Side-chain substitutions in a nanobody designed against a sigma factor 70 region 4 protein

The target was an RNA polymerase sigma factor 70 region 4 type 2 domain-containing protein from Bdellovibrionales.

Target sequence: MDDSIIRSCLLFFLVTLDDENRVYSCCESALSSARKAQHKKELPRLQPLVVEEATKVFYDSPRKTFGARRPLGLTSLPSEELRSDLKKLSQKVSKEQFVSFVWNEISRMPLSDIAEGLKVSEGTVEYRTQEVLKAWAQE

Starting nanobody, numbered sequentially along the chain: QVQLVESGGALVQPGGSLRLSCAASGFTVSSYLMRWYRQAPGKEREWVAGMFRGGSYISYEDSVKGRFTISRDDARNTVYLQMNSLKPEDTAVYYCNVVTGGNYWGQGTQVTVSS

Computed backbone of the complex, before any changes:
Amino acid sequence: MDDSIIRSCLLFFLVTLDDENRVYSCCESALSSARKAQHKKELPRLQPLVVEEATKVFYDSPRKTFGARRPLGLTSLPSEELRSDLKKLSQKVSKEQFVSFVWNEISRMPLSDIAEGLKVSEGTVEYRTQEVLKAWAQE
Amino acid sequence: QVQLVESGGALVQPGGSLRLSCAASGFTVSSYLMRWYRQAPGKEREWVAGMFRGGSYISYEDSVKGRFTISRDDARNTVYLQMNSLKPEDTAVYYCNVVTGGNYWGQGTQVTVSS
Repeated sequence: MDDSIIRSCLLFFLVTLDDENRVYSCCESALSSARKAQHKKELPRLQPLVVEEATKVFYDSPRKTFGARRPLGLTSLPSEELRSDLKKLSQKVSKEQFVSFVWNEISRMPLSDIAEGLKVSEGTVEYRTQEVLKAWAQE
Repeated sequence: QVQLVESGGALVQPGGSLRLSCAASGFTVSSYLMRWYRQAPGKEREWVAGMFRGGSYISYEDSVKGRFTISRDDARNTVYLQMNSLKPEDTAVYYCNVVTGGNYWGQGTQVTVSS
């Protein structure tokens, strides 16, 4: 598994979930689902499937707590203050705008993979990202 | 009026170093997400690095991690890109970018890595 893909998925959940304890289990679930879909459909890239499956996990707002308490072993993470600010920002924009922004600017997933995974155009992803940045600049 | 002016691009040998500058006016660089992009001949513009407000998060494109460092000087309202261990594939026009109320780009500075 490409470490870059795993990192992107972890960053997505780190910023979008309310409970840090769920980050690893949600990421593991999304990656597992994406790999199964890639194999079954014989698709060449895992990245759009990770975007799709992780976004589904986030939208489901699962009540299931898996109890994963592994420390994030990643360096260069968004600060706790930034993460708190981004959660407040998420309340001022649409869910779709926030999701596109997080994949694009935090996780740094390639634009084409985000667009394919979310089933929208690249232009839509860029528009949504720009709207979030504008909302954030006005705070 | 928002303006971004890049400078510091040059011709350099592989393995060399350059520091690019992005002088900003019309806004305060520490208050926004500042980004560096590059565009090689015949290729799409690609993201290189970003620095979130107050330096709260810094990220790099995979191929430049460990070689490039984004930083800023708040007194000069300037963002930098320190580029070390330069490779021929780093050859591109480098742009800085900000979104405030609009999406603003500088004119770019040419970096050429060739023996």

All structures and binding effects described here were computed, not measured.

The first variant, Y57K, ranked far lower than the starting nanobody. In CDR2, Y57 had lain against target S76, L77, P78, L82 and I106 and hydrogen-bonded to the I106 backbone. With lysine, no reliable binding mode emerged. A flexible, charged chain was probably a poor substitute for a ring on this largely nonpolar surface.

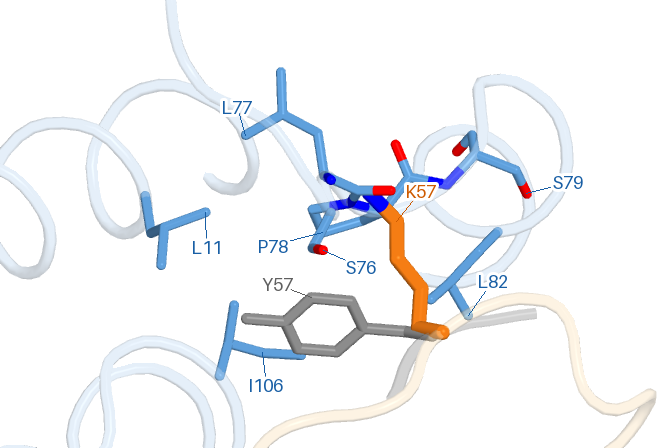
Y57K (old side chain gray, new orange) overlaid on the earlier pose, with target residues including L77, P78, L82 and I106 in blue. The close-ups each come from a single predicted structure, whose polar contacts are dashed; the description keeps to bonds found in a majority of the models.

With G54S+V99I, predicted binding was much weaker, and the nanobody could not be placed with confidence. G54 in CDR2 had made no consistent contact, while V99 in CDR3 had rested on target L133. Serine may have restricted the loop, or isoleucine may have crowded the helix; the pair did not separate these possibilities.

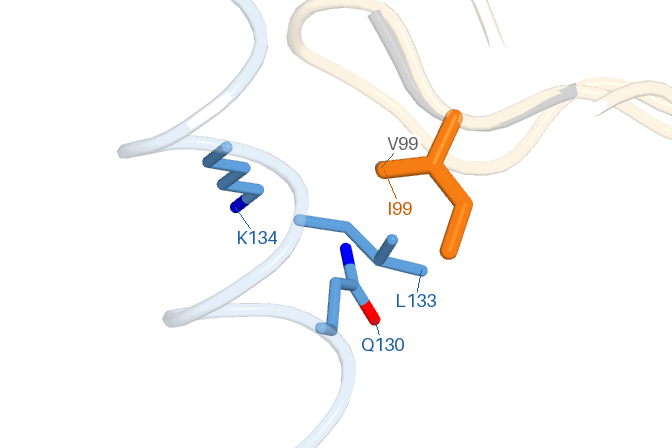
V99I overlaid on the earlier pose, beside target Q130, L133 and K134.

Predicted affinity fell sharply with F52M. The CDR2 phenylalanine had sat among target L82, E105, I106 and W136, whereas methionine gave no dependable complex. Since both residues are hydrophobic, the site appeared to need the breadth and rigidity of a ring as well.

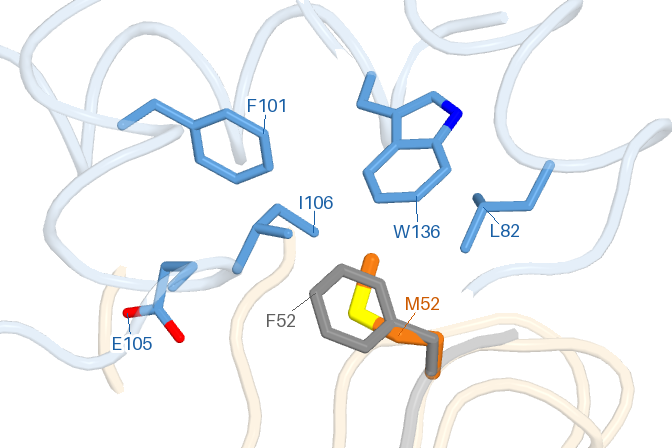
F52M overlaid on the earlier pose, among target L82, F101, E105, I106 and W136.

G101T left the ranking essentially unchanged and was not retained. Glycine and threonine alike only grazed target K134, suggesting that this CDR3 position lay at the rim of the interface, with room for a side chain.

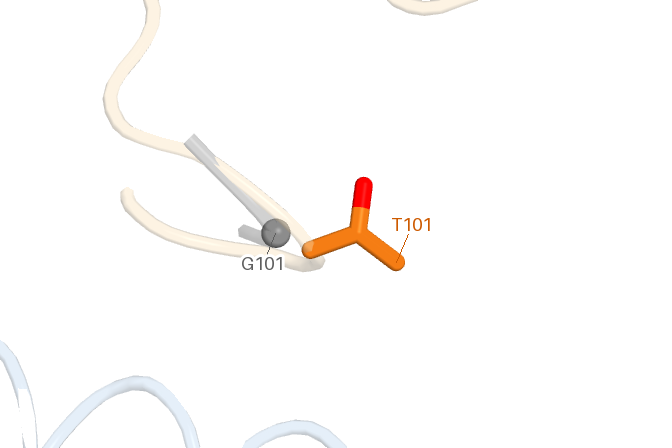
G101T, with no target residue near enough to be drawn.

The modelled interface deteriorated severely with V99L. Valine's contact with target L133 gave way to an uncertain placement of the whole nanobody. Leucine is just as nonpolar but is longer and branches farther from the backbone, so the position seemed sensitive to size and shape.

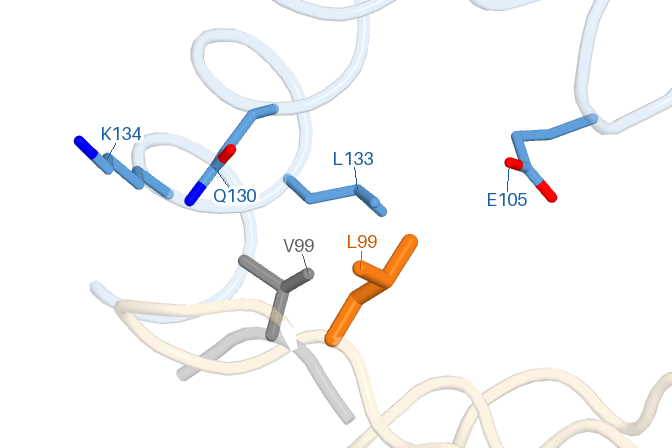
V99L near target E105, Q130, L133 and K134.

Y32N+Y57T ranked far below the parent sequence, still the starting nanobody, and yielded no convincing complex. The mutations removed the CDR1 ring that touched target A137 and the CDR2 ring that covered L77, P78, L82 and I106. Small polar residues would bury less of these surfaces, although neither loss was assessed alone.

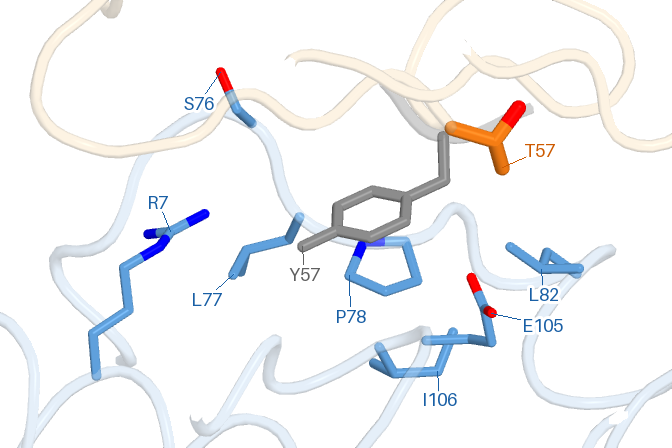
Y57T overlaid on the earlier pose, near target S76, L77, P78, L82 and I106.

For Y32R+L33R+R53W, predicted binding was also much weaker, with no well-defined binding mode. Binder Y32 and L33 had contacted target A137 and L133, respectively, and binder R53 had lain against target W136 and hydrogen-bonded to its backbone. Placing charges against nonpolar residues and replacing a flexible arginine with a bulky ring were both plausible causes.

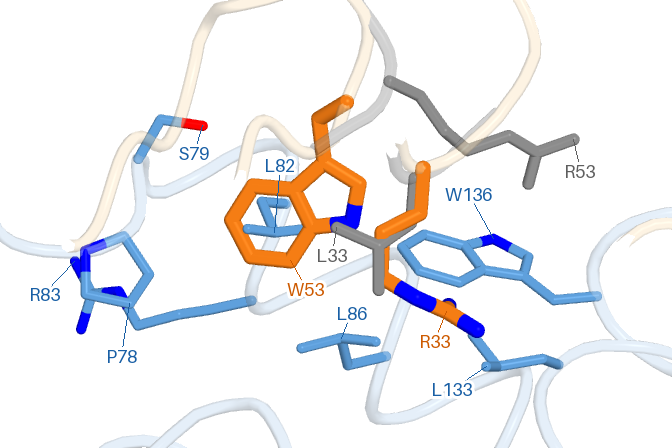
R53W and L33R overlaid on the earlier pose, with target residues including L82, L133 and W136.

Predicted affinity rose with R53K+Y57F, which became the parent sequence. Binder K53 still leaned on target W136, and F57 kept the tyrosine's packing against S76, L77, P78, L82 and I106. Both hydrogen bonds to the target backbone disappeared, so they were evidently dispensable in this combination. Phenylalanine may have suited the nonpolar patch better, but the gain could not be assigned to either mutation.

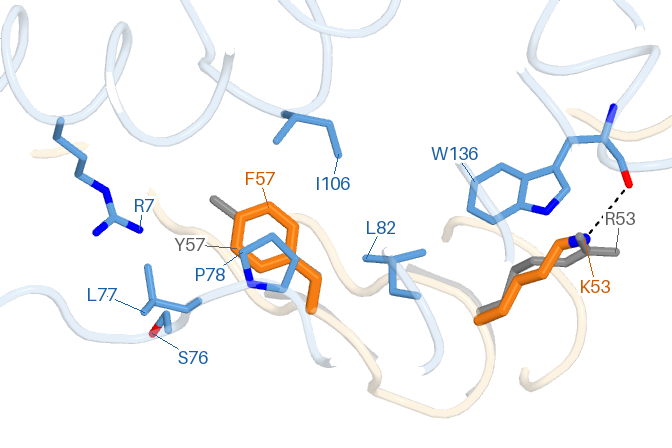
Y57F and R53K with target residues including L77, P78, L82, I106 and W136.

K53L ranked far lower than this new parent. Lysine had packed against target W136, but leucine produced no trustworthy complex despite its hydrophobicity. Together with the earlier arginine and tryptophan, this suggested a preference for a long, flexible, basic side chain, perhaps because the acidic target residue D85 lay nearby.

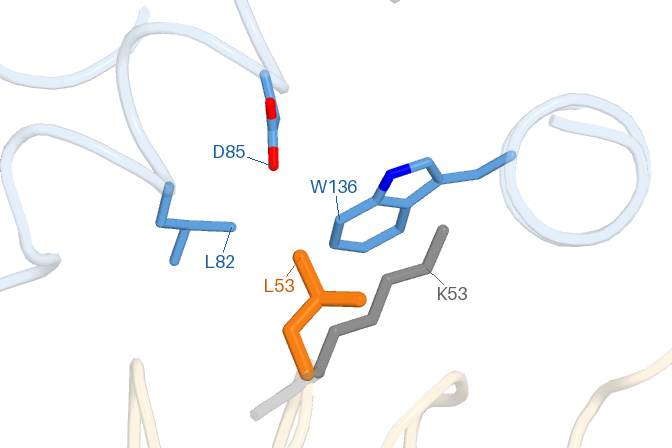
K53L overlaid on the earlier pose, beside target L82, D85 and W136.

G101K made predicted binding stronger and was carried forward. Like glycine and threonine before it, the lysine had only marginal contact with target K134. The contacts therefore did not explain the gain.

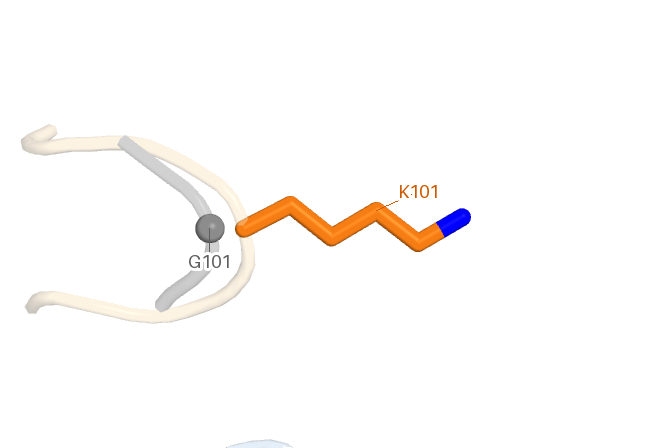
G101K, with no target residue within drawing range.

With V99N+T100I+K101G, the modelled interface deteriorated greatly, and no position on the target was reliably assigned. In the parent sequence, V99 had packed against target L133 and K134, whereas T100 and K101 had only skimmed that helix. A polar amide against L133 was a likely liability, but the variant also altered position 100 and reversed the favorable G101K.

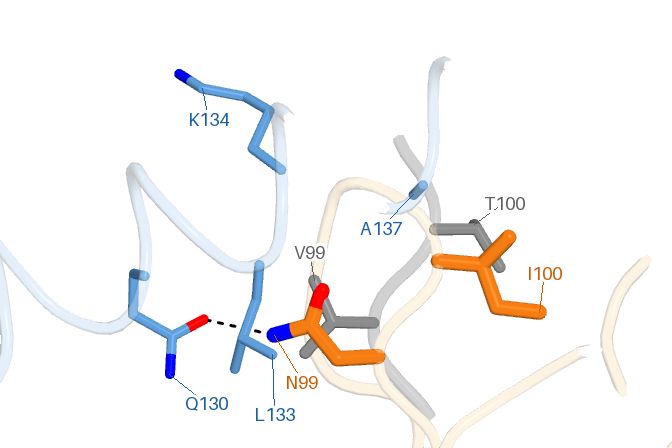
V99N and T100I beside target Q130, L133, K134 and A137.

S56R+V99I+N103D ranked far lower than the parent sequence. In CDR2, R56 kept serine's backbone hydrogen bond with target S79 and its contact with L82, while adding salt bridges to E81 and D85. In CDR3, I99 contacted target Q130 and L133 instead of L133 and K134, and D103 largely lost the asparagine's contact with Q130. The new salt bridges were thus insufficient. V99I was suspect, given the other results at that position, but was not isolated.

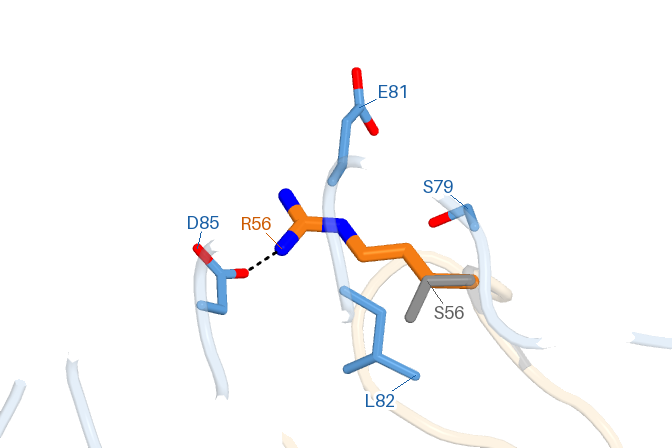
S56R with target S79, E81, L82 and D85.

Predicted affinity fell steeply with F52V+S56N+K101A. Binder V52 reached only target L82, giving up E105, I106 and W136. N56 touched target S79 but lacked serine's backbone hydrogen bond and L82 contact. A101 remained peripheral, and binder V99 lost contact with target K134. The underfilled site at position 52 probably contributed, consistent with F52M.

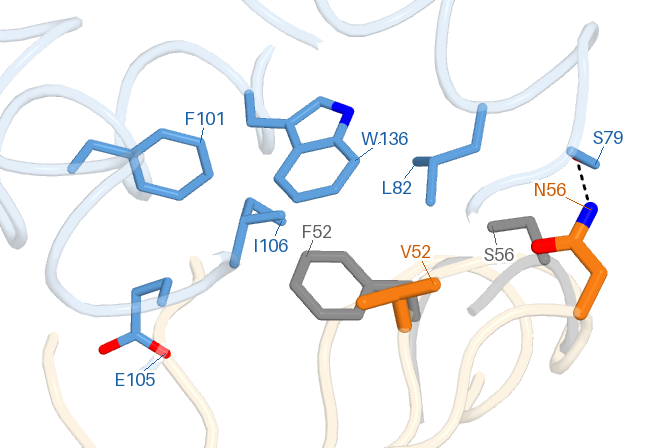
F52V and S56N with target S79, L82, F101, E105, I106 and W136.

R35E+S56R+F57T gave much weaker predicted binding and no credible complex. R35 in CDR1 had formed a salt bridge with target E105, which glutamate would be expected to repel. Threonine also removed the ring at binder position 57, which in the parent sequence reached target L11 too. Either change could have outweighed anything R56 offered near the target's acidic residues.

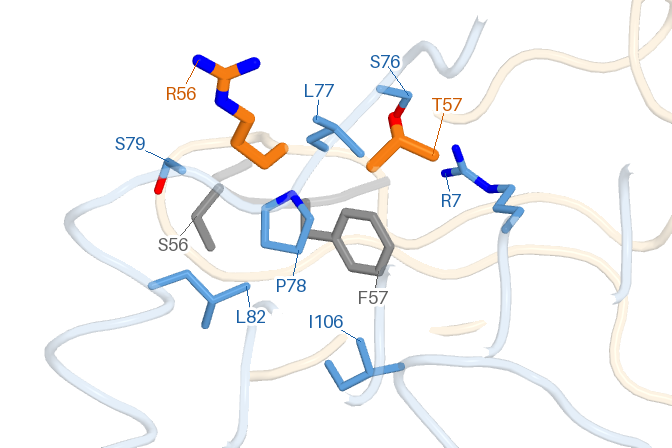
F57T and S56R overlaid on the earlier pose, near target L77, P78, S79, L82 and I106.

The modelled interface improved with R35K+S56T+T100L, and all three mutations were kept. Binder K35 preserved the salt bridge to target E105, although it lay close to the similarly charged R108. T56 retained the backbone hydrogen bond with target S79 and the L82 contact, and gained packing against E81. L100, like threonine, only brushed target K134 and A137. The added packing at position 56 may have helped, but the individual contributions were unresolved.

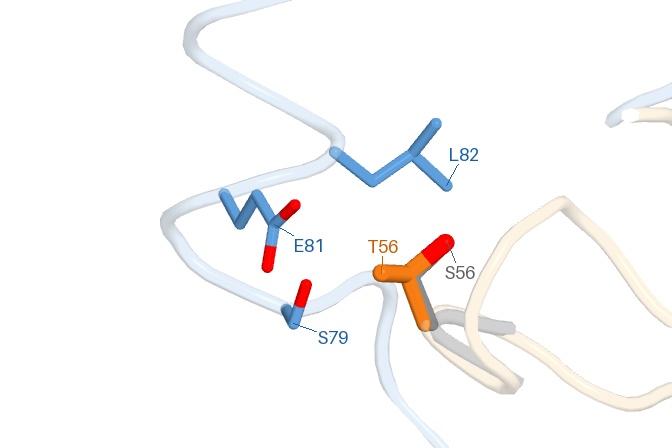
S56T with target S79, E81 and L82.

This variant was the best overall. It carried R35K+R53K+S56T+Y57F+T100L+G101K, ranked far higher than the starting nanobody and had a confidently predicted interface, in which binder K53 also formed a salt bridge with target D85.

Final sequence: QVQLVESGGALVQPGGSLRLSCAASGFTVSSYLMKWYRQAPGKEREWVAGMFKGGTFISYEDSVKGRFTISRDDARNTVYLQMNSLKPEDTAVYYCNVVLKGNYWGQGTQVTVSS

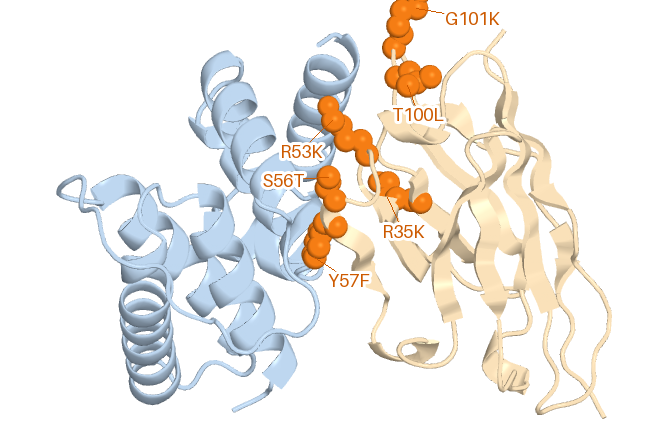
The final complex, with the target pale blue, the nanobody pale orange and side chains differing from the start shown as orange spheres.

Overall, the predictions favored an interface centred on two CDR2 phenylalanines, F52 against target L82, I106 and W136, and F57 against L77, P78, L82 and I106. They favored basic residues at binder positions 35 and 53, facing target E105 and D85, a compact valine at 99 against L133, and a small hydroxyl-bearing residue at 56, whose backbone paired with S79. Binder Y32 and framework W47 supplied further packing on target A137 and R108, while lysine was preferred at the peripheral position 101 for unclear reasons. The changes to avoid were loss of either CDR2 ring, leucine at 53 and enlargement of V99. On the weaker evidence of combined mutations, the predictions also disfavored an acid at 35 and a polar residue at 99.